Target, bacterial ferrous iron transport protein A: MDRISIIDLKKGEQAVIVSHHGGRVFERRMSSLGLRPNAVIKKISSQLFRGPVTVQVGNSQVALGHGMARRIYVERIGNE

Starting antibody Fv: VH: EVQLQESGPSLVKPSQTLSLTCSVTGDDIDFDTLSWIRKFPGNKLEYMGYITYYGSTYYHPSLKSRISITRDTSKNQYYLQLNSVTTEDTATYYCARDRARYWGQGTSVTVSS VL: DIVLTQSPATLSVTPGDSVSLSCRASQSVKPFLHWYQQKSHESPRLLIKYATVRVSGIPSRFSGSGSGTDFTLSINSVETEDFGMYFCQQTNGSPWTFGGGTKLEIK

Predicted structure:
């Protein structure tokens, strides 16, 4: 149950955001979207070959490009 | 593998400042926090605070007026200062990383006249 | 502060027994409930995070369950190396708090 990027999270899985690997500006930008450390997310969709990723955070869905998604690290908590 | 080691005095007089150092080696855990946790006599644990990769700190509200957590990233060292100690600060002090997956050995500190 | 109440305070068992340790939170903390083991003269060791997720390298005889306010650490077939203190911790609300611990001891 190691730390993984959002890219490696499976569709339908829930996880907790643990870190951003993109610097202070990236962290502020992700936090303004609700994607802050300790936030619970659920992966809603992803596309093959570096396509965008959609996650649920609270009552909002956020679409992330591959470059952004790969810099957000999470820990899995399952499908509930 | 990450290894943590606490160091500092084992005896501090009341009203003085307790200063501890956490040295981190084998660190592959970038972008994580460094935490200070203490265990009182009687097995009570208290989460004192942490410092993030970007230098932001969180402190337990009961300690906020007298605690400082800092770092020197060039030495991979982290520091705890606790001002104005009393005998109630007698405890074993731990540093921890990767959201408390890796703990130091702990250092016993007695506050006594 | 979110209070975590662990019970029983002490649990005396024979190796091979299966046991359950309770942690009750004063308000909901799901999923931010974690379990630690601390043996004599050792540092705490993280066993379970997020109520149910076993940490890499932790034996499968350890499992976590529960949600909301009521959480359980189960040890299936206790081994002699398992005796010591067990603590729950919540990281849902500030300040982060620990339970008072359960001592698992040999009968």
């Amino acid at each position: 149950m190691d730390r993984i990027s959002i890219i490696d999270l499976k569709k339908g899985e829930q996880a907790v955001i643990v870190s951003h690997h993109g610097g202070r500006v990236f962290e502020r930008r992700m936090s303004s979207l609700g994607l802050r450390p300790n936030a619970v997310i659920k992966k809603i969709s992803s596309q093959l070959f570096r396509g965008p990723v959609t996650v649920q955070v609270g009552n909002s869905q956020v679409a992330l490009g591959h470059g952004m998604a790969r810099r957000i690290y999470v820990e899995r908590i399952g499908n509930e | 593998e990450v290894q943590l080691q606490e160091s500092g005095p084992s005896l501090v007089k009341p009203s003085q400042t307790l200063s501890l150092t956490c040295s981190v080696t084998g660190d592959d855990i970038d972008f994580d926090t460094l935490s200070w946790i203490r265990k009182f006599p009687g097995n009570k644990l208290e989460y004192m605070g942490y410092i993030t990769y970007y230098g932001s700190t969180y402190y337990h509200p009961s300690l906020k007026s007298r605690i400082s957590i800092t770092r020197d990233t060039s030495k991979n060292q982290y520091y705890l200062q606790l001002n104005s100690v009393t005998t109630e600060d007698t405890a074993t002090y731990y540093c921890a990383r990767d959201r408390a997956r890796y703990w130091g050995q702990g250092t016993s500190v007695t506050v006594s006249s | 502060d979110i209070v975590l109440t662990q019970s029983p305070a002490t649990l005396s068992v024979t190796p091979g027994d299966s046991v359950s340790l309770s942690c009750r939170a004063s308000q909901s903390v799901k999923p931010f409930l974690h379990w630690y083991q601390q043996k004599s003269h050792e540092s705490p060791r993280l066993l379970i995070k997020y109520a149910t997720v076993r940490v890499s390298g932790i034996p499968s005889r350890f499992s976590g369950s529960g949600s909301g306010t009521d959480f359980t650490l189960s040890i299936n077939s206790v081994e002699t190396e398992d005796f010591g203190m067990y603590f729950c911790q919540q990281t849902n609300g500030s300040p982060w708090t620990f339970g008072g611990g359960t001592k698992l001891e040999i009968k």

Binder residues carry the prefix H: (heavy chain) or L: (light chain), and target residues have none. Numbering is sequential along each chain and follows no antibody scheme.

The site combines a hydrophobic strand surface (V16, V18, V40, I77), bordered by N38 and E75, with a charged N-terminus (D2, R3) and a loop (H21 to G23) leading into a helix (R24, E27). Initially, L:P31, L:F32, L:Y50 and H:R99 cover the hydrophobic surface, while H:F31 and H:Y54 meet the loop and helix. Salt bridges link H:D32 and H:D98 to R3, H:R101 to D2, and L:K49 to E75.

Each variant is compared with its parent, the best design so far. All structures and binding effects are computed, not measured, and may be mistaken.

## Variant 1

H:S56D changes a CDR-H2 serine that grazes R24. H:D98Y replaces a CDR-H3 aspartate that pairs with R3 but lies near the like-charged E75. The pair is predicted to boost binding and is carried forward. H:D56 forms a salt bridge with R24, and H:Y98 rests against R3. Both the new charge pair and relief of repulsion from E75 may contribute.

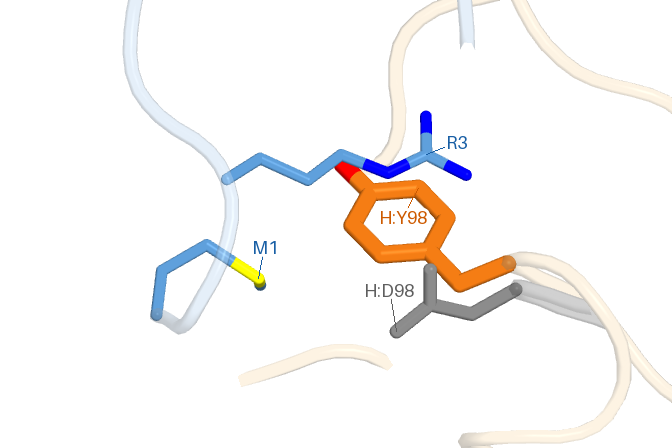
H:D98Y beside M1 and R3, with the old side chain gray, the new one orange and target residues blue. In every panel, a dashed line is a polar contact in that particular model; the text goes by what most predictions agree on, which may be fewer bonds.

## Variant 2

H:Y102F alters a residue with no stable contact, L:F32L a ring lying against V16, N38 and V40, and L:V53D a valine touching I77. Predicted binding is reduced, and the parent stays. L:L32 keeps only V40, L:D53 trades I77 for a hydrogen bond to the G78 backbone, and H:F102 grazes M1. Thinner hydrophobic coverage is a plausible cause, though the H:D32 bridge to R3 also disappears.

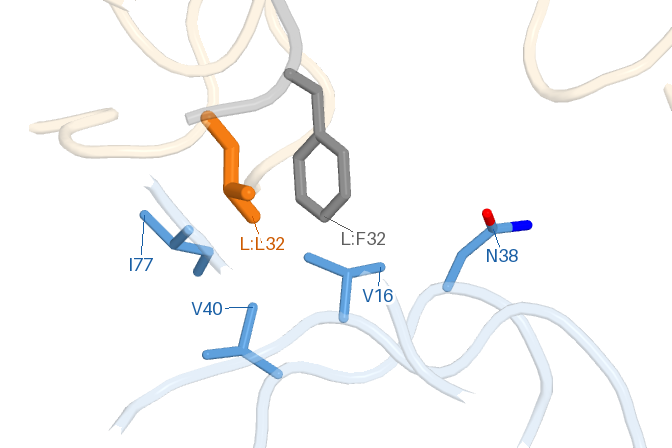
L:F32L with V16, N38, V40 and I77.

## Variant 3

H:F31M replaces the CDR-H1 ring contacting H20 and H21. H:R99K replaces a CDR-H3 arginine that touches V18, hydrogen-bonds to N38 and sits near R3. The combination is computed to be unfavorable and is dropped. Methionine retains H21 and lysine retains N38, but their contacts with H20 and V18 are gone, suggesting a looser fit.

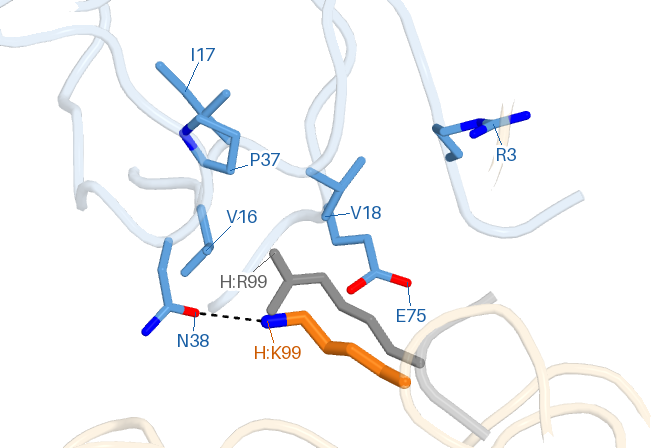
H:R99K among R3, V18, N38 and E75.

## Variant 4

H:D32Y and H:D56K remove the aspartates paired with R3 and R24, while L:T91S changes a CDR-L3 residue whose backbone bonds to N38. These substitutions are predicted to diminish binding greatly, and none is kept. H:Y32 still touches R3, H:K56 has no lasting contact, and L:S91 only brushes N38. H:Y54 also loses G23 and R24. Depriving both arginines of their acidic partners probably accounts for much of the decline.

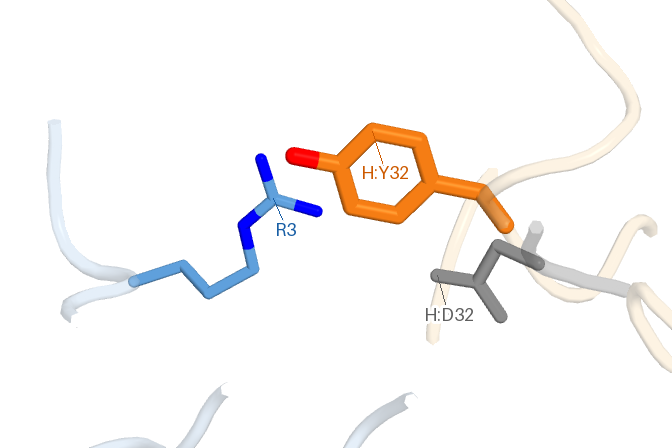
H:D32Y next to R3.

## Variant 5

H:R99K returns at the position contacting V18 and N38, joined by L:V53N at an I77 contact and L:N92T at a position without steady contact. Predicted binding is reduced, so the parent stands. Lysine again keeps N38 but loses V18. L:N53 retains I77 and adds a hydrogen bond to the R76 backbone, while L:T92 stays unengaged. The added bond may not repay the cost of placing a polar group against I77.

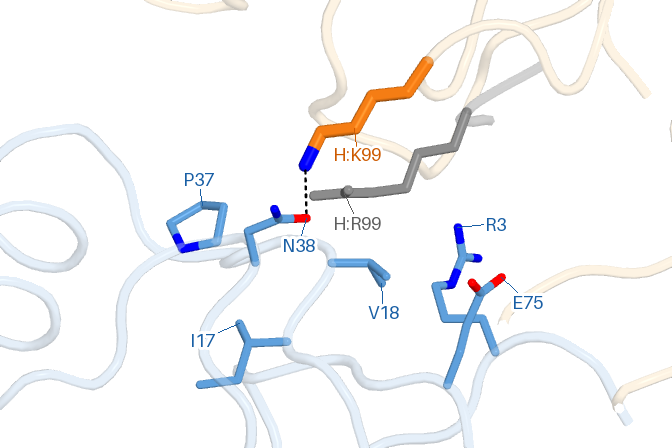
H:R99K with R3, I17, V18, P37, N38 and E75.

## Variant 6

H:Y98F removes the hydroxyl from the ring against R3, L:P31S replaces a CDR-L1 proline touching V40 and I77, and L:T91S again alters the residue bonded to N38. The set is computed to be strongly unfavorable and is discarded. H:F98 preserves the R3 contact, but L:S31 disengages and L:S91 loses the hydrogen bond, making the serines the likelier causes.

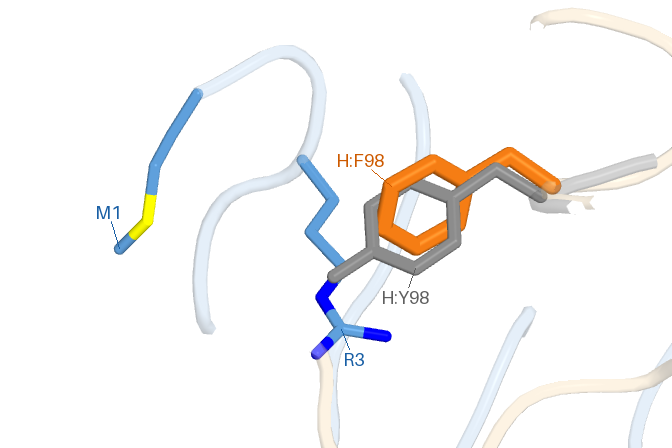
H:Y98F beside M1 and R3.

## Variant 7

H:Y98F, at the R3 contact, is combined with H:R99G, which removes the side chain reaching V18 and N38, and L:T52K, at a CDR-L2 residue grazing G78. Predicted binding is essentially unchanged, and the parent is retained. H:F98 still meets R3, H:G99 only skims it, and L:K52 brushes I77 and E80. Neither the hydroxyl nor the arginine appears essential, unless L:K52 offsets their loss.

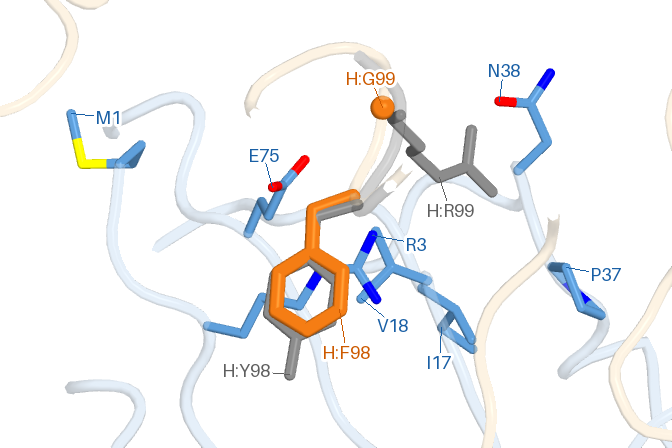
H:R99G and H:Y98F with M1, R3, V18 and N38.

## Variant 8

H:I29D changes a CDR-H1 residue that lightly touches H21. It comes with L:T52K, near G78, and L:T91N, at the backbone bond to N38. Predicted binding is improved, and this variant becomes the parent. H:D29 gains a salt bridge to R3 and a hydrogen bond to H21, L:N91 preserves the N38 bond, and L:K52 grazes I77. The additional acid at R3 is the most evident explanation, although its effect is not isolated.

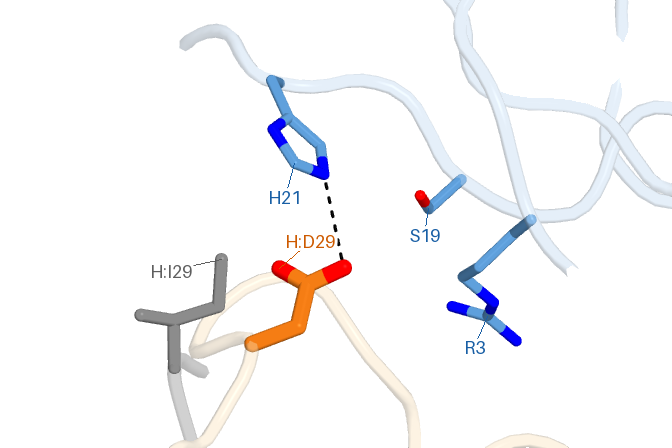
H:I29D with R3, S19 and H21.

## Variant 9

H:Y54W replaces a CDR-H2 tyrosine that lies along G23, R24 and E27 and hydrogen-bonds to the H20 and G22 backbone. L:P31L alters the contact with V40 and I77, and L:N91D the residue bonded to N38. Together they are predicted to diminish binding and are not adopted. Tryptophan keeps the packing but loses the H20 and G22 bonds, leucine makes only glancing contacts, and L:D91 retains its bond. The missing loop hydrogen bonds may explain the result.

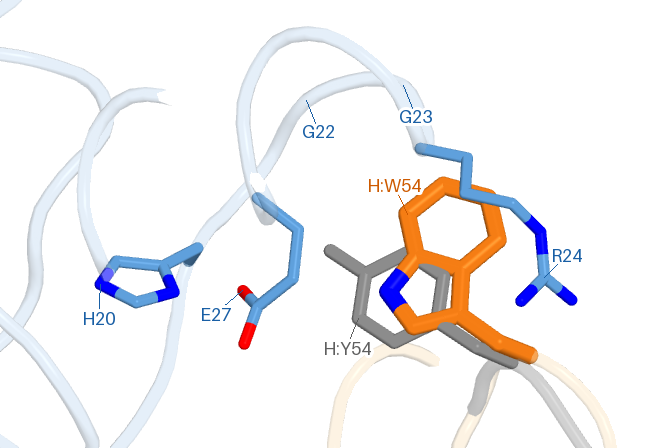
H:Y54W with H20, G22, G23, R24 and E27.

## Variant 10

L:Y50W replaces a CDR-L2 tyrosine that covers V16, E75 and I77 and hydrogen-bonds to E75. L:S56V removes a serine bonded to D2, and H:Y53F alters a ring grazing G22. Predicted binding is sharply reduced, leaving the parent in place. L:W50 touches V16, I77 and G78 but no longer E75, and the other new residues make no stable contact. Losing hydrogen bonds to both target acids is a likely cause.

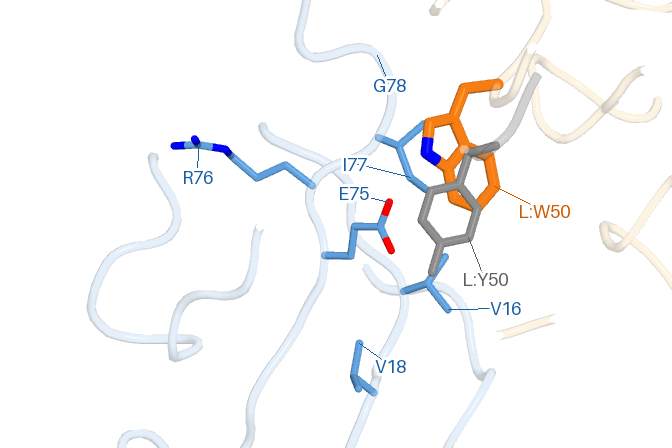
L:Y50W with V16, E75, I77 and G78.

## Variant 11

L:Y50W, at the contact with V16, E75 and I77, now accompanies H:Y98K, replacing the ring against M1 and R3, and H:R99Y, replacing the arginine at V18 and N38. This variant is computed to be highly unfavorable and is rejected. It cannot be placed reliably on the target, so contacts offer no explanation, although a lysine near R3 could be repelled.

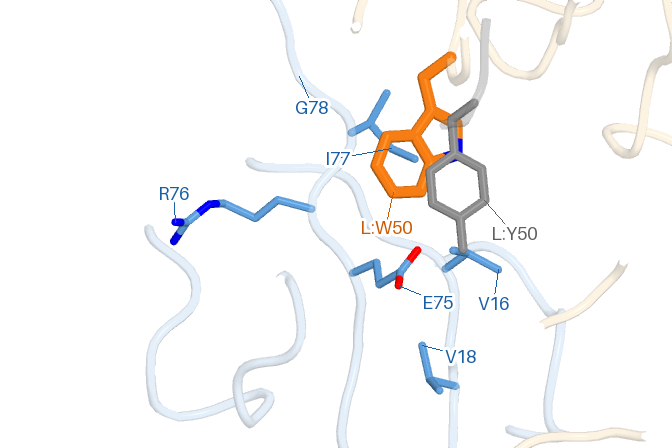
L:Y50W shown with V16, V18, E75 and I77.

## Variant 12

H:D32G removes a salt-bridge partner of R3, H:Y53I replaces the ring grazing G22, and H:Y54R replaces the tyrosine spanning the target's loop and helix. The substitutions are predicted to diminish binding, and the parent remains. H:R54 forms a salt bridge with E27 but loses H20 and G23, H:G32 scarcely reaches R3, and H:I53 is unengaged. The new charge pair apparently fails to offset these losses.

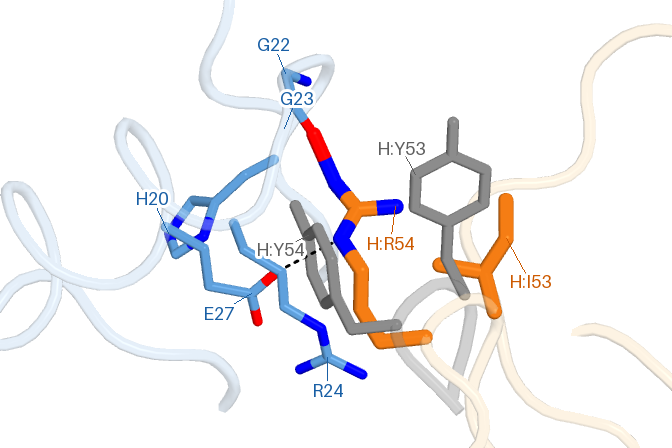
H:Y54R and H:Y53I with H20, G22, G23, R24 and E27.

## Variant 13

H:F31I changes the ring against H20, H21 and G22, H:Y98F the ring against M1 and R3, and H:R101K a residue now only brushing D2. Predicted binding is reduced, and none is carried forward. H:I31 touches S19 and H21, H:F98 keeps only R3, and H:K101 remains marginal. H:D29 also loses its bond to H21. As with methionine, the smaller surface of isoleucine may fit this loop less well than phenylalanine.

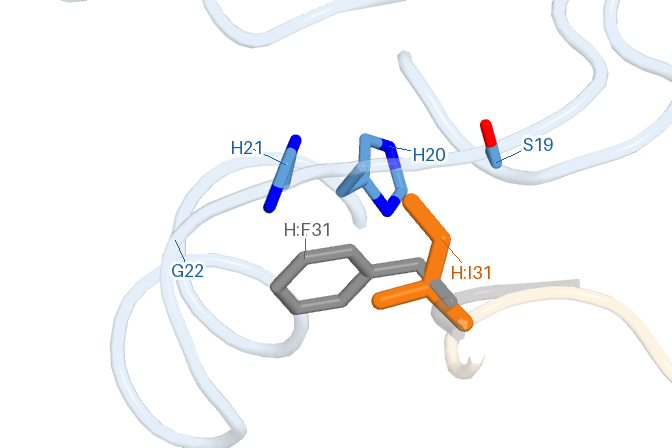
H:F31I with S19, H20, H21 and G22.

## Variant 14

H:Y53P and H:Y54W replace neighboring tyrosines, the first grazing G22 and the second spanning the loop and helix. L:Y50H changes the ring over V16, E75 and I77. The combination is predicted to diminish binding severely and is set aside. The binder shifts, leaving H:W54 with R24 and E27, L:H50 with only V16, and H:P53 without steady contact. Disturbing both ends of the interface may cause the movement.

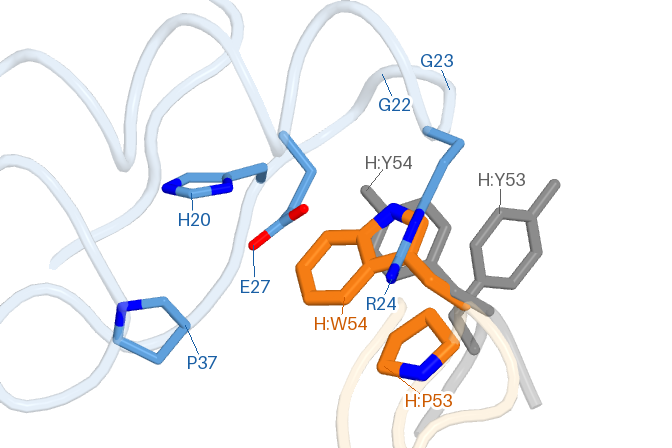
H:Y54W and H:Y53P with H20, G22, G23, R24 and E27.

## Variant 15

H:T33D and H:T52K replace threonines in CDR-H1 and CDR-H2 that lack stable contacts, while L:P31I replaces the proline against V40 and I77. The set is computed to be favorable and becomes the parent. H:K52 forms a salt bridge with E27, H:D33 stays unengaged, and L:I31 only skims the hydrophobic surface. H:Y53 now hydrogen-bonds to the backbone of H20, G22 and G23, although H:D29, H:F31 and H:Y54 give up some loop contacts. The gain plausibly comes from the new charge pair and a reseated CDR-H2.

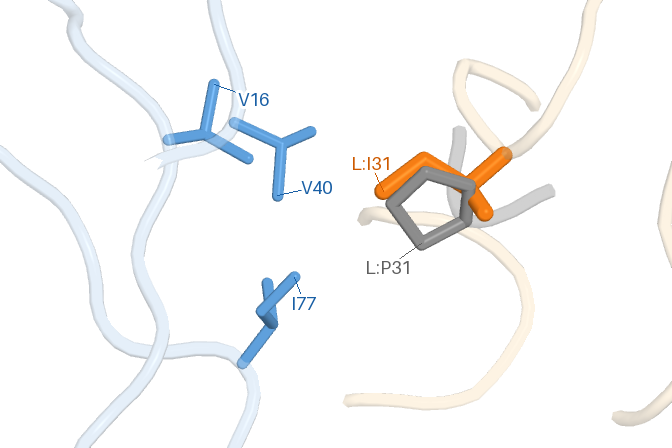
L:P31I with V16, V40 and I77.

## Variant 16

H:Y54F removes the hydroxyl from a tyrosine now hydrogen-bonded to E27. L:F32W enlarges the ring on V16 and N38, and L:K49R changes a framework lysine bridging D2 and E75. Predicted binding is reduced, so the parent is kept. H:F54 retains its packing without the E27 bond, L:W32 adds V40, and L:R49 loses D2. The H:Y53 bonds to the target backbone also vanish, suggesting that extra packing cannot replace this polar network.

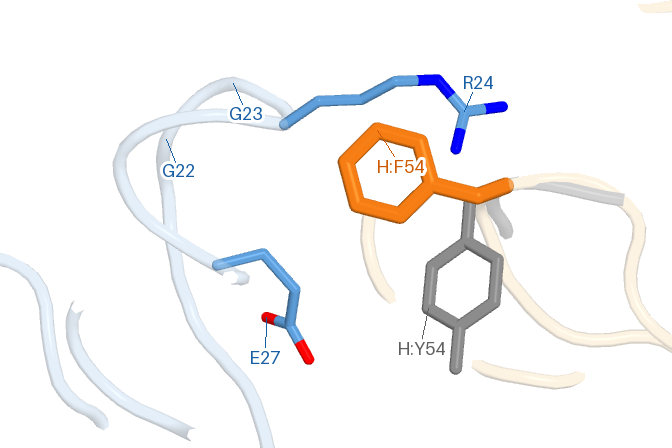
H:Y54F with G22, G23, R24 and E27, the parent superimposed on the variant's pose.

## Variant 17

H:D56P removes the aspartate paired with R24, and L:Y50N replaces the tyrosine covering V16, E75 and I77. The pair is computed to be very unfavorable and is not retained. No dependable model of the complex emerges, so the loss of the salt bridge and of the aromatic contact is only a possible explanation.

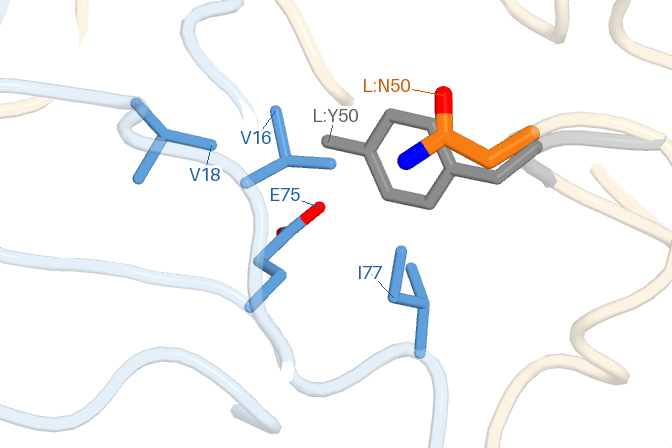
L:Y50N with V16, V18, E75 and I77, the variant superimposed on the parent's pose.

## Resulting design and target preferences

Variant 15 is the best design overall, with a confidently modelled interface and predicted binding greatly improved over the start. It carries H:I29D, H:T33D, H:T52K, H:S56D, H:D98Y, L:P31I, L:T52K and L:T91N.

Final sequence: VH: EVQLQESGPSLVKPSQTLSLTCSVTGDDDDFDDLSWIRKFPGNKLEYMGYIKYYGDTYYHPSLKSRISITRDTSKNQYYLQLNSVTTEDTATYYCARYRARYWGQGTSVTVSS VL: DIVLTQSPATLSVTPGDSVSLSCRASQSVKIFLHWYQQKSHESPRLLIKYAKVRVSGIPSRFSGSGSGTDFTLSINSVETEDFGMYFCQQNNGSPWTFGGGTKLEIK

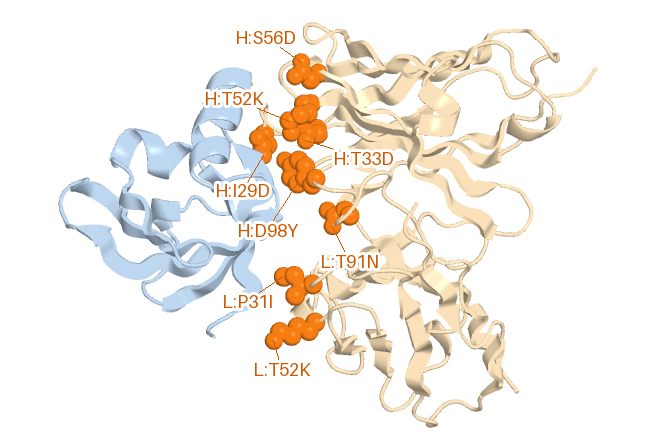
The final complex, with the target pale blue, the binder pale orange and side chains that differ from the start as orange spheres.

Because every variant combines substitutions, preferences at individual positions are inferences. The predictions favor complementary charges around the site: aspartates at H:32 and probably H:29 for R3, aspartate at H:56 for R24, lysine at H:52 for E27, and lysine at L:49 for D2 and E75. At H:98, near E75, they favor a neutral aromatic ring over an acid.

On the strand surface, the predictions favor L:Y50, which combines hydrophobic coverage with a hydrogen bond to E75, supported by L:F32 and L:V53. N38 receives hydrogen bonds from the L:N91 backbone and from H:R99, though that arginine may be dispensable. The loop and helix are best matched by phenylalanine at H:31 and tyrosines at H:53 and H:54, whose hydroxyls can reach polar groups.

The changes to avoid are replacing L:Y50, removing the acid at H:56 and placing serine at L:91, each of which appears only in variants with large predicted losses of binding. Predicted binding also falls in every variant that replaces H:F31, H:D32, H:Y54, L:F32 or L:V53.